The target is a DUF3224 domain-containing protein.

Target sequence: MHAHATGSFSISMTPATAPQRAGRTSLGRVLLDKVYVGDLVATAKGEMLNAVTDTQGAAGYVAMEAITGVLQGREGSFVAQHAGTMAEGRQALSIVIVPHSGTGQLTGISGTLAIRIENGQHFYDIDYSLPE

Starting minibinder sequence: MKKYRILIMYADGKFEFIDSDEIISEEDLKDKGWEIVYVFDKDNDLVLLVYRSGWIYKNGKLEKI

Here is the predicted structure of the unmutated complex.
Amino acid sequence: MHAHATGSFSISMTPATAPQRAGRTSLGRVLLDKVYVGDLVATAKGEMLNAVTDTQGAAGYVAMEAITGVLQGREGSFVAQHAGTMAEGRQALSIVIVPHSGTGQLTGISGTLAIRIENGQHFYDIDYSLPE
Amino acid sequence: MKKYRILIMYADGKFEFIDSDEIISEEDLKDKGWEIVYVFDKDNDLVLLVYRSGWIYKNGKLEKI
């Protein structure tokens, strides 16, 4: 089956370390705590690694977050993987559900996530499939 | 010729870049959905790093306010 879930989230980002340097690039390791509300009622814990270059407009990050809760009435957990880059006025962002990371009623979940910021609020969209 | 290069990271992974003679204020960031602000000086040294969660990196020290 295929479904779409939407809602909002809050996030708390905590530095895991002081920023590091790789030449002229600043590297960060950041702990993530999220609360999802709406079609997904869940908490998430994860980590981000980011790189901020000395070139204006160029930065990137990767992250993993473990999401636990209820997705449209189905209880379980899954892992979302982020990869994002920005350079030369272009952004690419991919958020995918890690294959075989689903548990409980979310076993076999696959899909993608998108994030929107509107008026300073954080919204998500999840397009997902479950076995059936 | 600007004193600072400012990078603002948002929760959706977007970054905003601003050259400025002044460090961006909390009022300027209000209602923008920011998460992390980096402030580099003209020599590309990181002089301030601020998390909306209340962590600040300044003068080589990482502290929660």

All structures and effects on binding described here are computed predictions, not laboratory measurements.

## Candidate 1: L62A

Binder Leu62, on strand 6, rests against target Pro15. Trimming it to alanine is predicted to weaken binding, so the starting design remains the current lead. Ala62 keeps no steady contact with the target, probably because a methyl group cannot reach the proline ring.

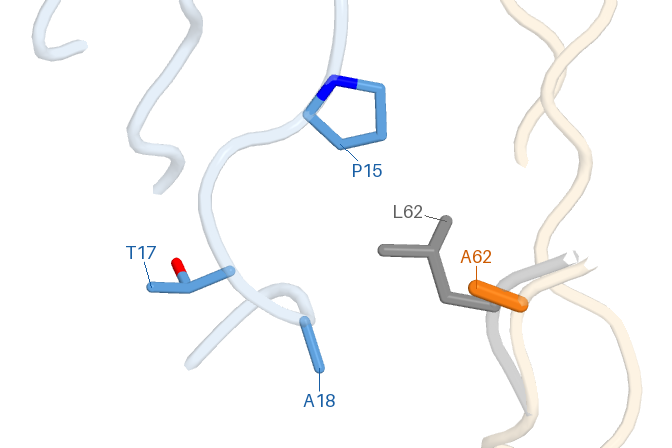
L62A near target Pro15, Thr17 and Ala18, with the old side chain gray, the new one orange and target residues blue. Dashes in these pictures mark polar contacts in a single prediction; the discussion ignores those that don't recur across predictions.

## Candidate 2: S53Y

In a binder loop, Ser53 hydrogen-bonds to the backbone of target Met13. With tyrosine here, predicted affinity falls sharply. The complex cannot be modelled with confidence, so the new contacts are unknown; the ring may be too bulky to sit so near the target backbone.

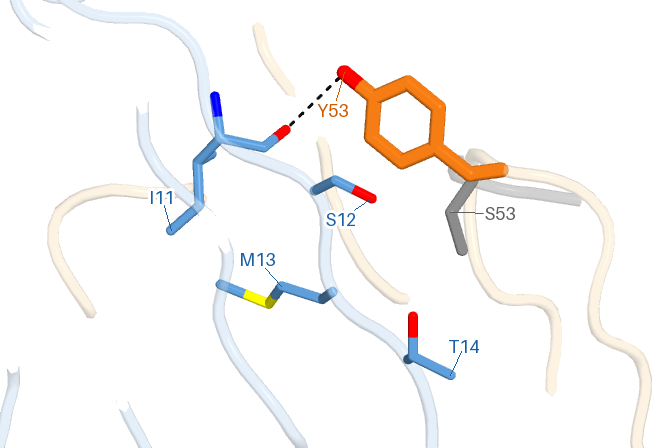
S53Y beside target Ile11, Ser12, Met13 and Thr14.

## Candidate 3: G13N

Gly13, on binder strand 2, only grazes target Tyr61. Asparagine is computed to be highly unfavorable. No reliable placement emerges to explain why, though the position may need glycine's small size or backbone freedom.

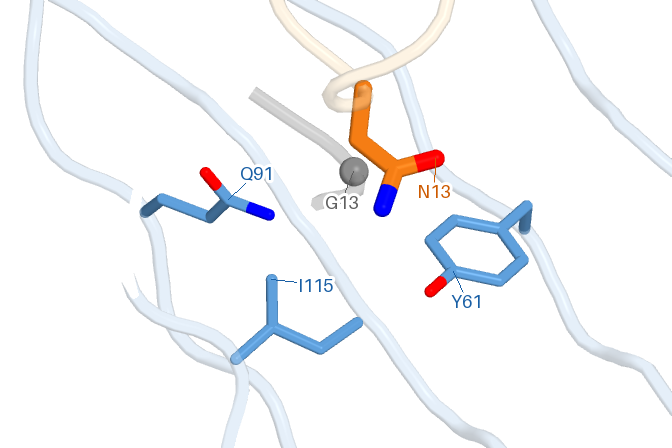
G13N with target Tyr61, Gln91 and Ile115.

## Candidate 4: G33P

The binder's loop residue Gly33 lightly brushes target Ile117, Gly120 and His122. Proline is predicted to be advantageous, and this candidate becomes the current lead. Pro33 settles against target Ile117 and Gly120. Elsewhere, binder Asp12 gains a backbone hydrogen bond to target Gln91, while binder Phe17 leaves target Ala58. The ring likely adds nonpolar contact and stiffens the loop.

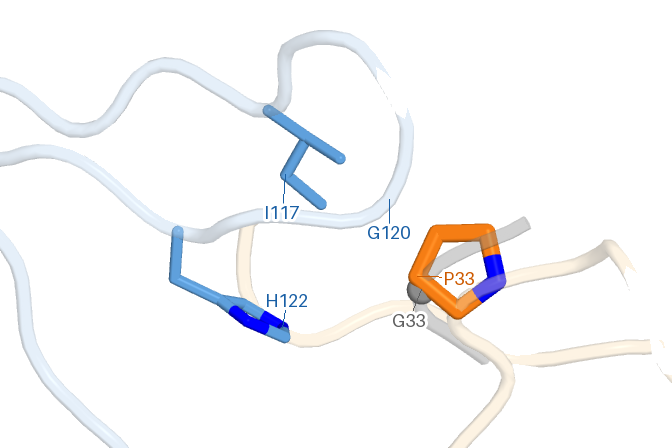
G33P facing target Ile117, Gly120 and His122.

## Candidate 5: D45A

Asp45 lies in a binder loop, in marginal contact with target Arg21. On mutation to alanine, the modelled interaction gets much weaker. Ala45 has no consistent target partner. So small a contact change hardly explains the result; the carboxylate may attract the arginine or support its own loop.

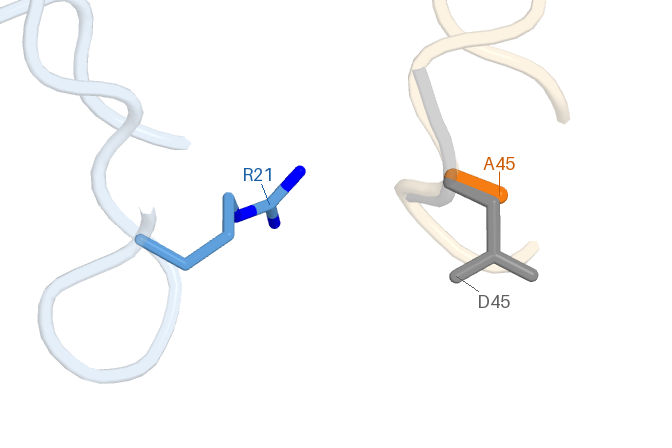
D45A next to target Arg21.

## Candidate 6: Y57F

Binder Tyr57, on strand 5, lies against target Ala18 and Pro19. Removing its hydroxyl is predicted to be damaging. Phe57 keeps both partners, although the backbone hydrogen bond between binder Asp12 and target Gln91 disappears. The local contacts leave the preference for tyrosine unexplained.

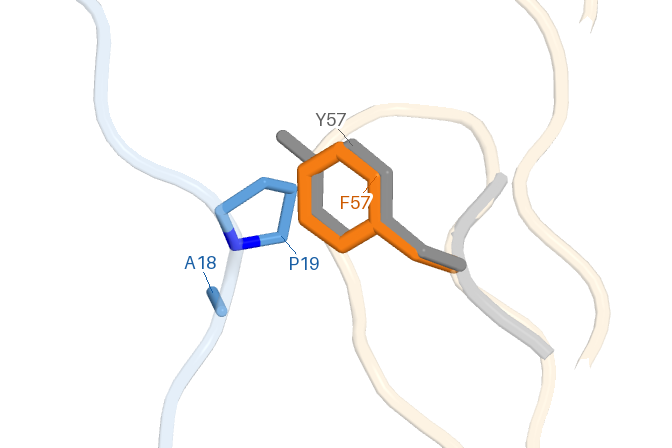
Y57F alongside target Ala18 and Pro19.

## Candidate 7: F15W

In the current lead, Phe15 of strand 2 touches target Val52 and Ala59. Predicted affinity rises with tryptophan, and the current lead now carries both G33P and F15W. Trp15 gives up Val52 but spans target Ala59, Gly60, Tyr61 and Met86; binder Glu35 loses target Ile11. The broader indole ring probably covers this largely nonpolar patch more fully.

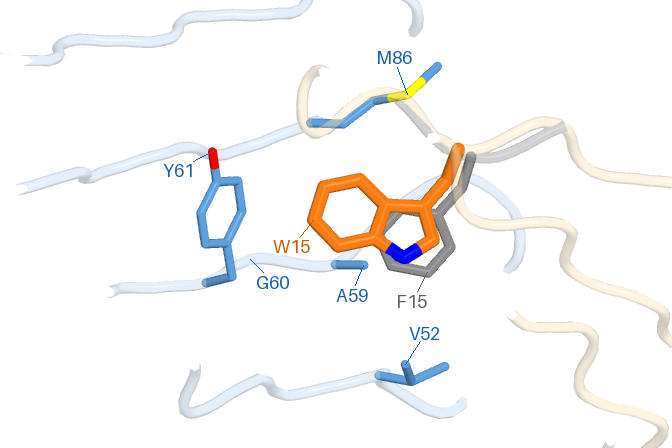
F15W among target Val52, Ala59, Gly60, Tyr61 and Met86.

## Candidate 8: Y38F

From binder strand 3, Tyr38 hydrogen-bonds to target Asn50 and contacts Val52. Phenylalanine is predicted to be tolerated, with no clear change, and is not carried forward. Phe38 retains Val52 without the hydrogen bond. Among other shifts, binder Asp12 trades target Ile115 and Ile117 for a salt bridge with target Lys34. The hydroxyl seems dispensable, unless these shifts offset its loss.

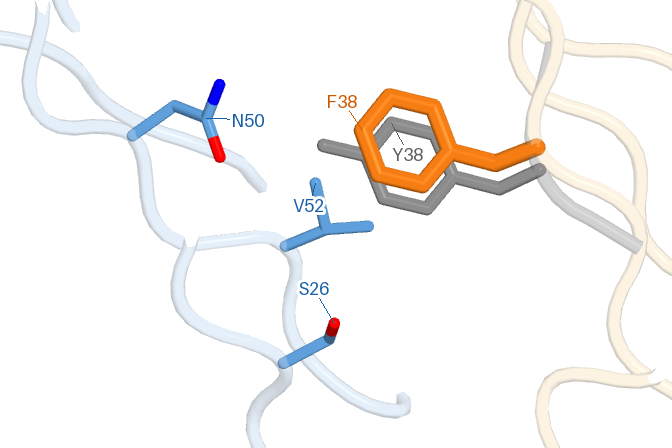
Y38F with target Ser26, Asn50 and Val52.

## Candidate 9: I18L

Binder Ile18, on strand 2, forms a backbone hydrogen bond to target Gln56. Its isomer leucine is computed to be unfavorable. The bond survives, so the cause may lie within the binder, as beta-branched isoleucine generally suits a strand better.

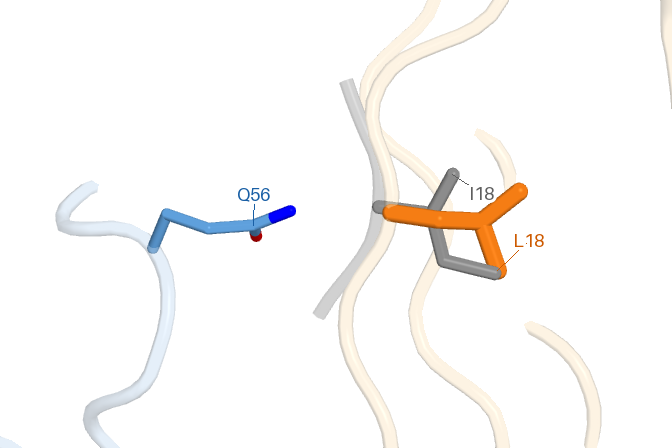
I18L near target Gln56.

## Candidate 10: V37A

Val37, on binder strand 3, makes no lasting contact with the target. Predicted affinity falls when it becomes alanine. Ala37 likewise has no target partner, which suggests that valine matters by supporting the binder's fold.

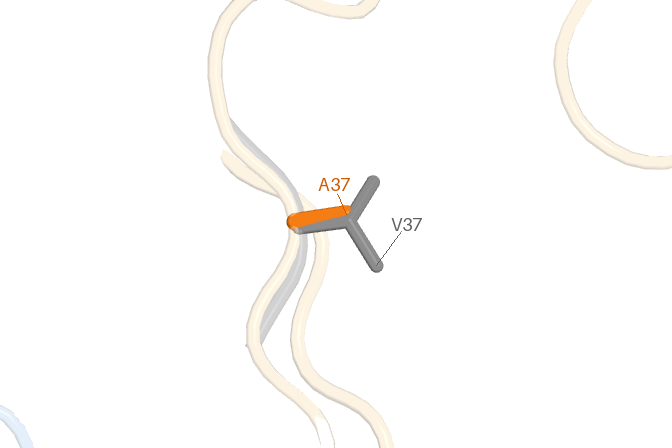
V37A, with no target residue close enough to be drawn.

## Candidate 11: E35W

Binder Glu35, also on strand 3, leans on target Met13. Tryptophan here is predicted to be severely damaging. Trp35 reaches target Phe9, Ile11, Met13 and His122, but binder Asp12, Pro33 and Tyr51 lose target Ile115, Gly120 and Met13, respectively. The large ring appears to win its contacts by disturbing others.

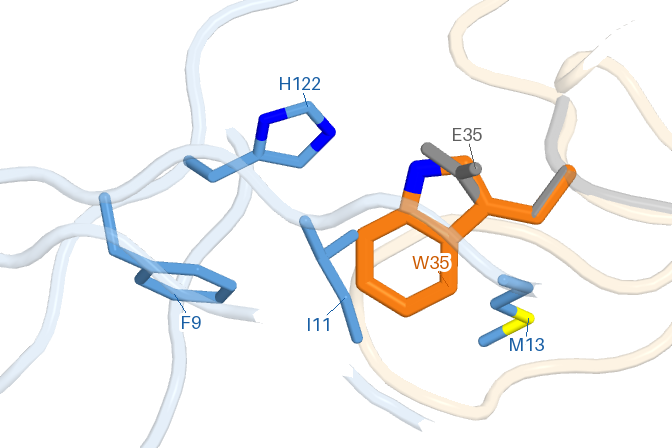
E35W among target Phe9, Ile11, Met13 and His122.

## Candidate 12: W15Y

The current lead's Trp15 covers target Ala59, Gly60, Tyr61 and Met86. With tyrosine, the modelled interaction gets weaker, so tryptophan stays. Tyr15 hydrogen-bonds to target Asn50 and touches Val52 and Ala59, the pair phenylalanine reaches. The added polar bond apparently cannot replace the indole's coverage.

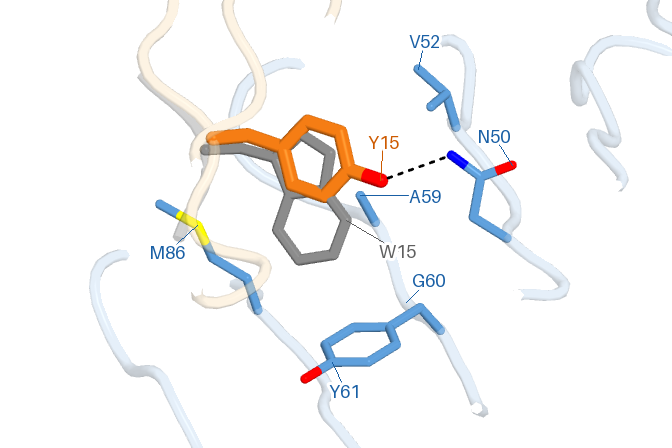
W15Y with target Asn50, Val52, Ala59, Gly60, Tyr61 and Met86.

## Candidate 13: L49V

Leu49, on binder strand 4, sits against target Pro19. Shortening it to valine is predicted to weaken binding greatly. Val49 scarcely reaches the proline, and binder Tyr51 loses target Met13 and Val30. Leucine's length probably serves both to meet the target and to position that nearby tyrosine.

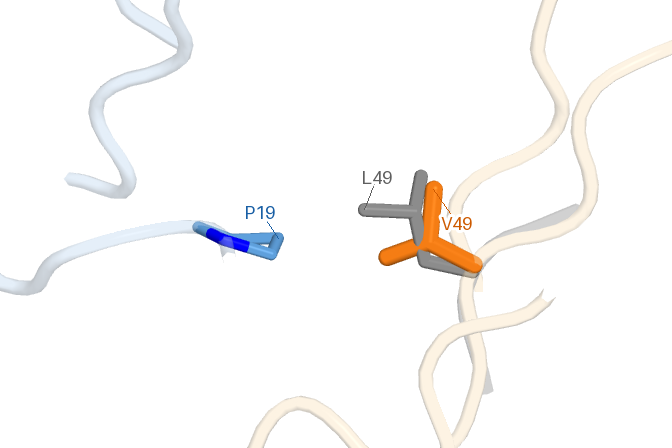
L49V beside target Pro19.

## Candidate 14: F17I

Binder Phe17, on strand 2, contacts target Gln56, Gly57 and Met86. Isoleucine is computed to be strongly unfavorable. Ile17 keeps only Gly57, and binder Arg5 loses both its hydrogen bond to the target Thr53 backbone and its contact with Asp54. The flat ring may help seat this whole target loop.

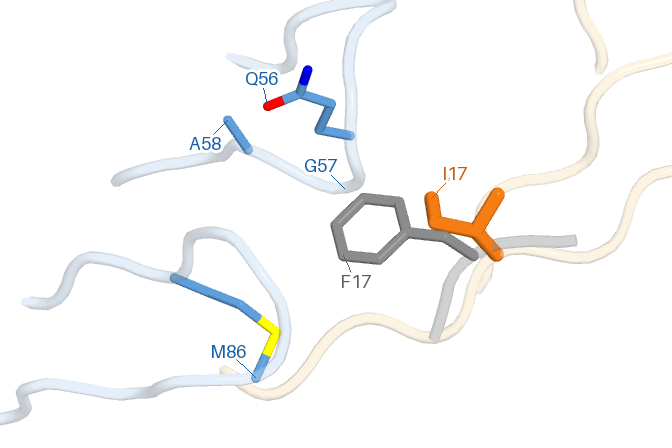
F17I facing target Gln56, Gly57, Ala58 and Met86.

## Candidate 15: Y51V

Tyr51 extends from binder strand 4 across target Met13, Thr14, Pro15 and Val30. Predicted affinity falls steeply with valine. Val51 touches Pro15 alone, and binder Asp12 and Lys14 also lose target contacts. Valine is likely too short to bridge this surface.

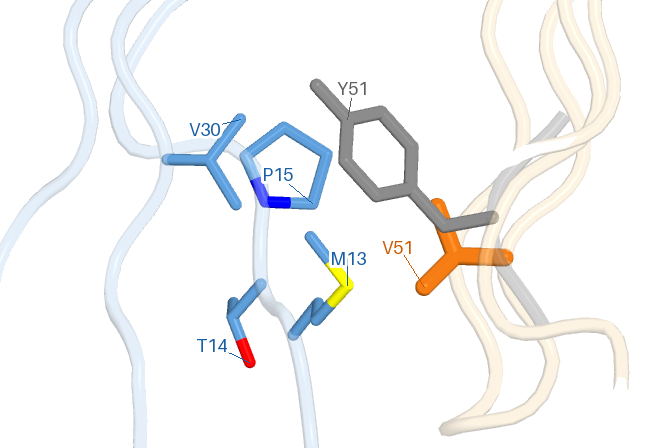
Y51V with target Met13, Thr14, Pro15 and Val30.

## Candidate 16: W55M

On binder strand 5, Trp55 lies over target Thr14 and Pro15. Methionine makes the modelled interaction far weaker. Met55 holds only Pro15, while binder Tyr51 slips off target Met13 and Val30. A flexible chain presumably offers neither the indole's broad face nor its support for the tyrosine.

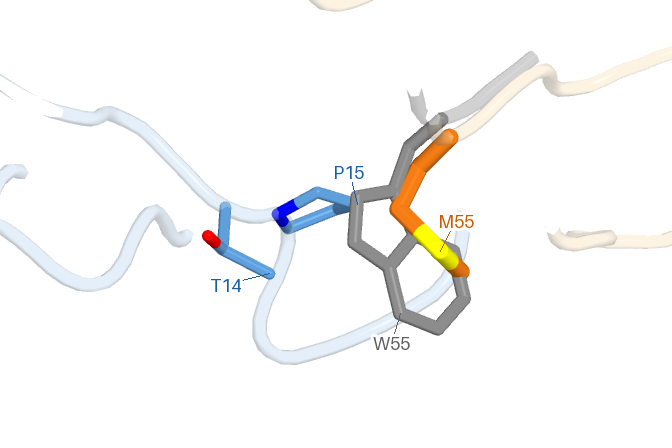
W55M near target Thr14 and Pro15.

## Candidate 17: L62V

Binder Leu62 still touches target Pro15 in the current lead. The mutation to valine is predicted to be very damaging. Val62 contacts target Ala18 instead, and binder Tyr57 loses that same residue. Alanine and valine both miss Pro15, suggesting that this position needs leucine's reach.

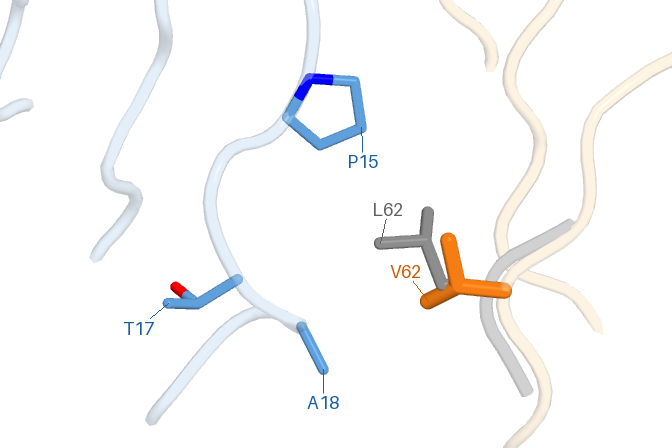
L62V alongside target Pro15, Thr17 and Ala18.

## Candidate 18: K14N

Lys14, on binder strand 2, rests on target Gln91. Asparagine is computed to be unfavorable. Asn14 still meets Gln91, so the contacts offer no clear cause; asparagine's lower tendency to form strands may contribute.

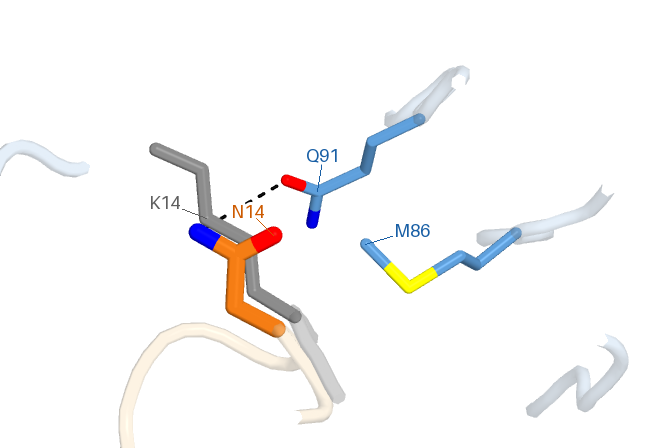
K14N with target Met86 and Gln91.

## Final design

The best design is candidate 7, which combines G33P and F15W. Its predicted binding is much stronger than that of the starting design, and its interface is modelled with confidence.

Final sequence: MKKYRILIMYADGKWEFIDSDEIISEEDLKDKPWEIVYVFDKDNDLVLLVYRSGWIYKNGKLEKI

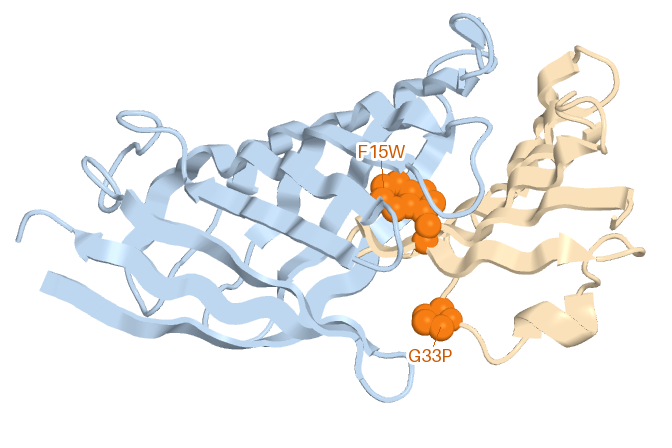
The final complex, with the target pale blue, the binder pale orange and the G33P and F15W side chains as orange spheres.

## What this target wants

The predictions favor broad aromatic side chains on binder strand 2: tryptophan at position 15 for target Ala59 to Tyr61 and Met86, and phenylalanine at 17 for the target loop around Gly57. They also favor proline at binder position 33, against target Ile117 and Gly120.

Along the target stretch from Met13 to Pro19, they favor keeping the binder's aromatic Tyr51, Trp55 and Tyr57, along with Leu49 and Leu62, which are long enough to reach the prolines. Binder position 38 accepts tyrosine or phenylalanine. Binder Lys14, Ile18, Val37 and Asp45 are each preferred to the one replacement tried, for reasons the contacts do not settle.

The changes to avoid, according to the predictions, are shrinking the large nonpolar side chains and adding bulk at binder Gly13, Glu35 or Ser53. A larger residue seems to help only where the surrounding interface can accommodate it.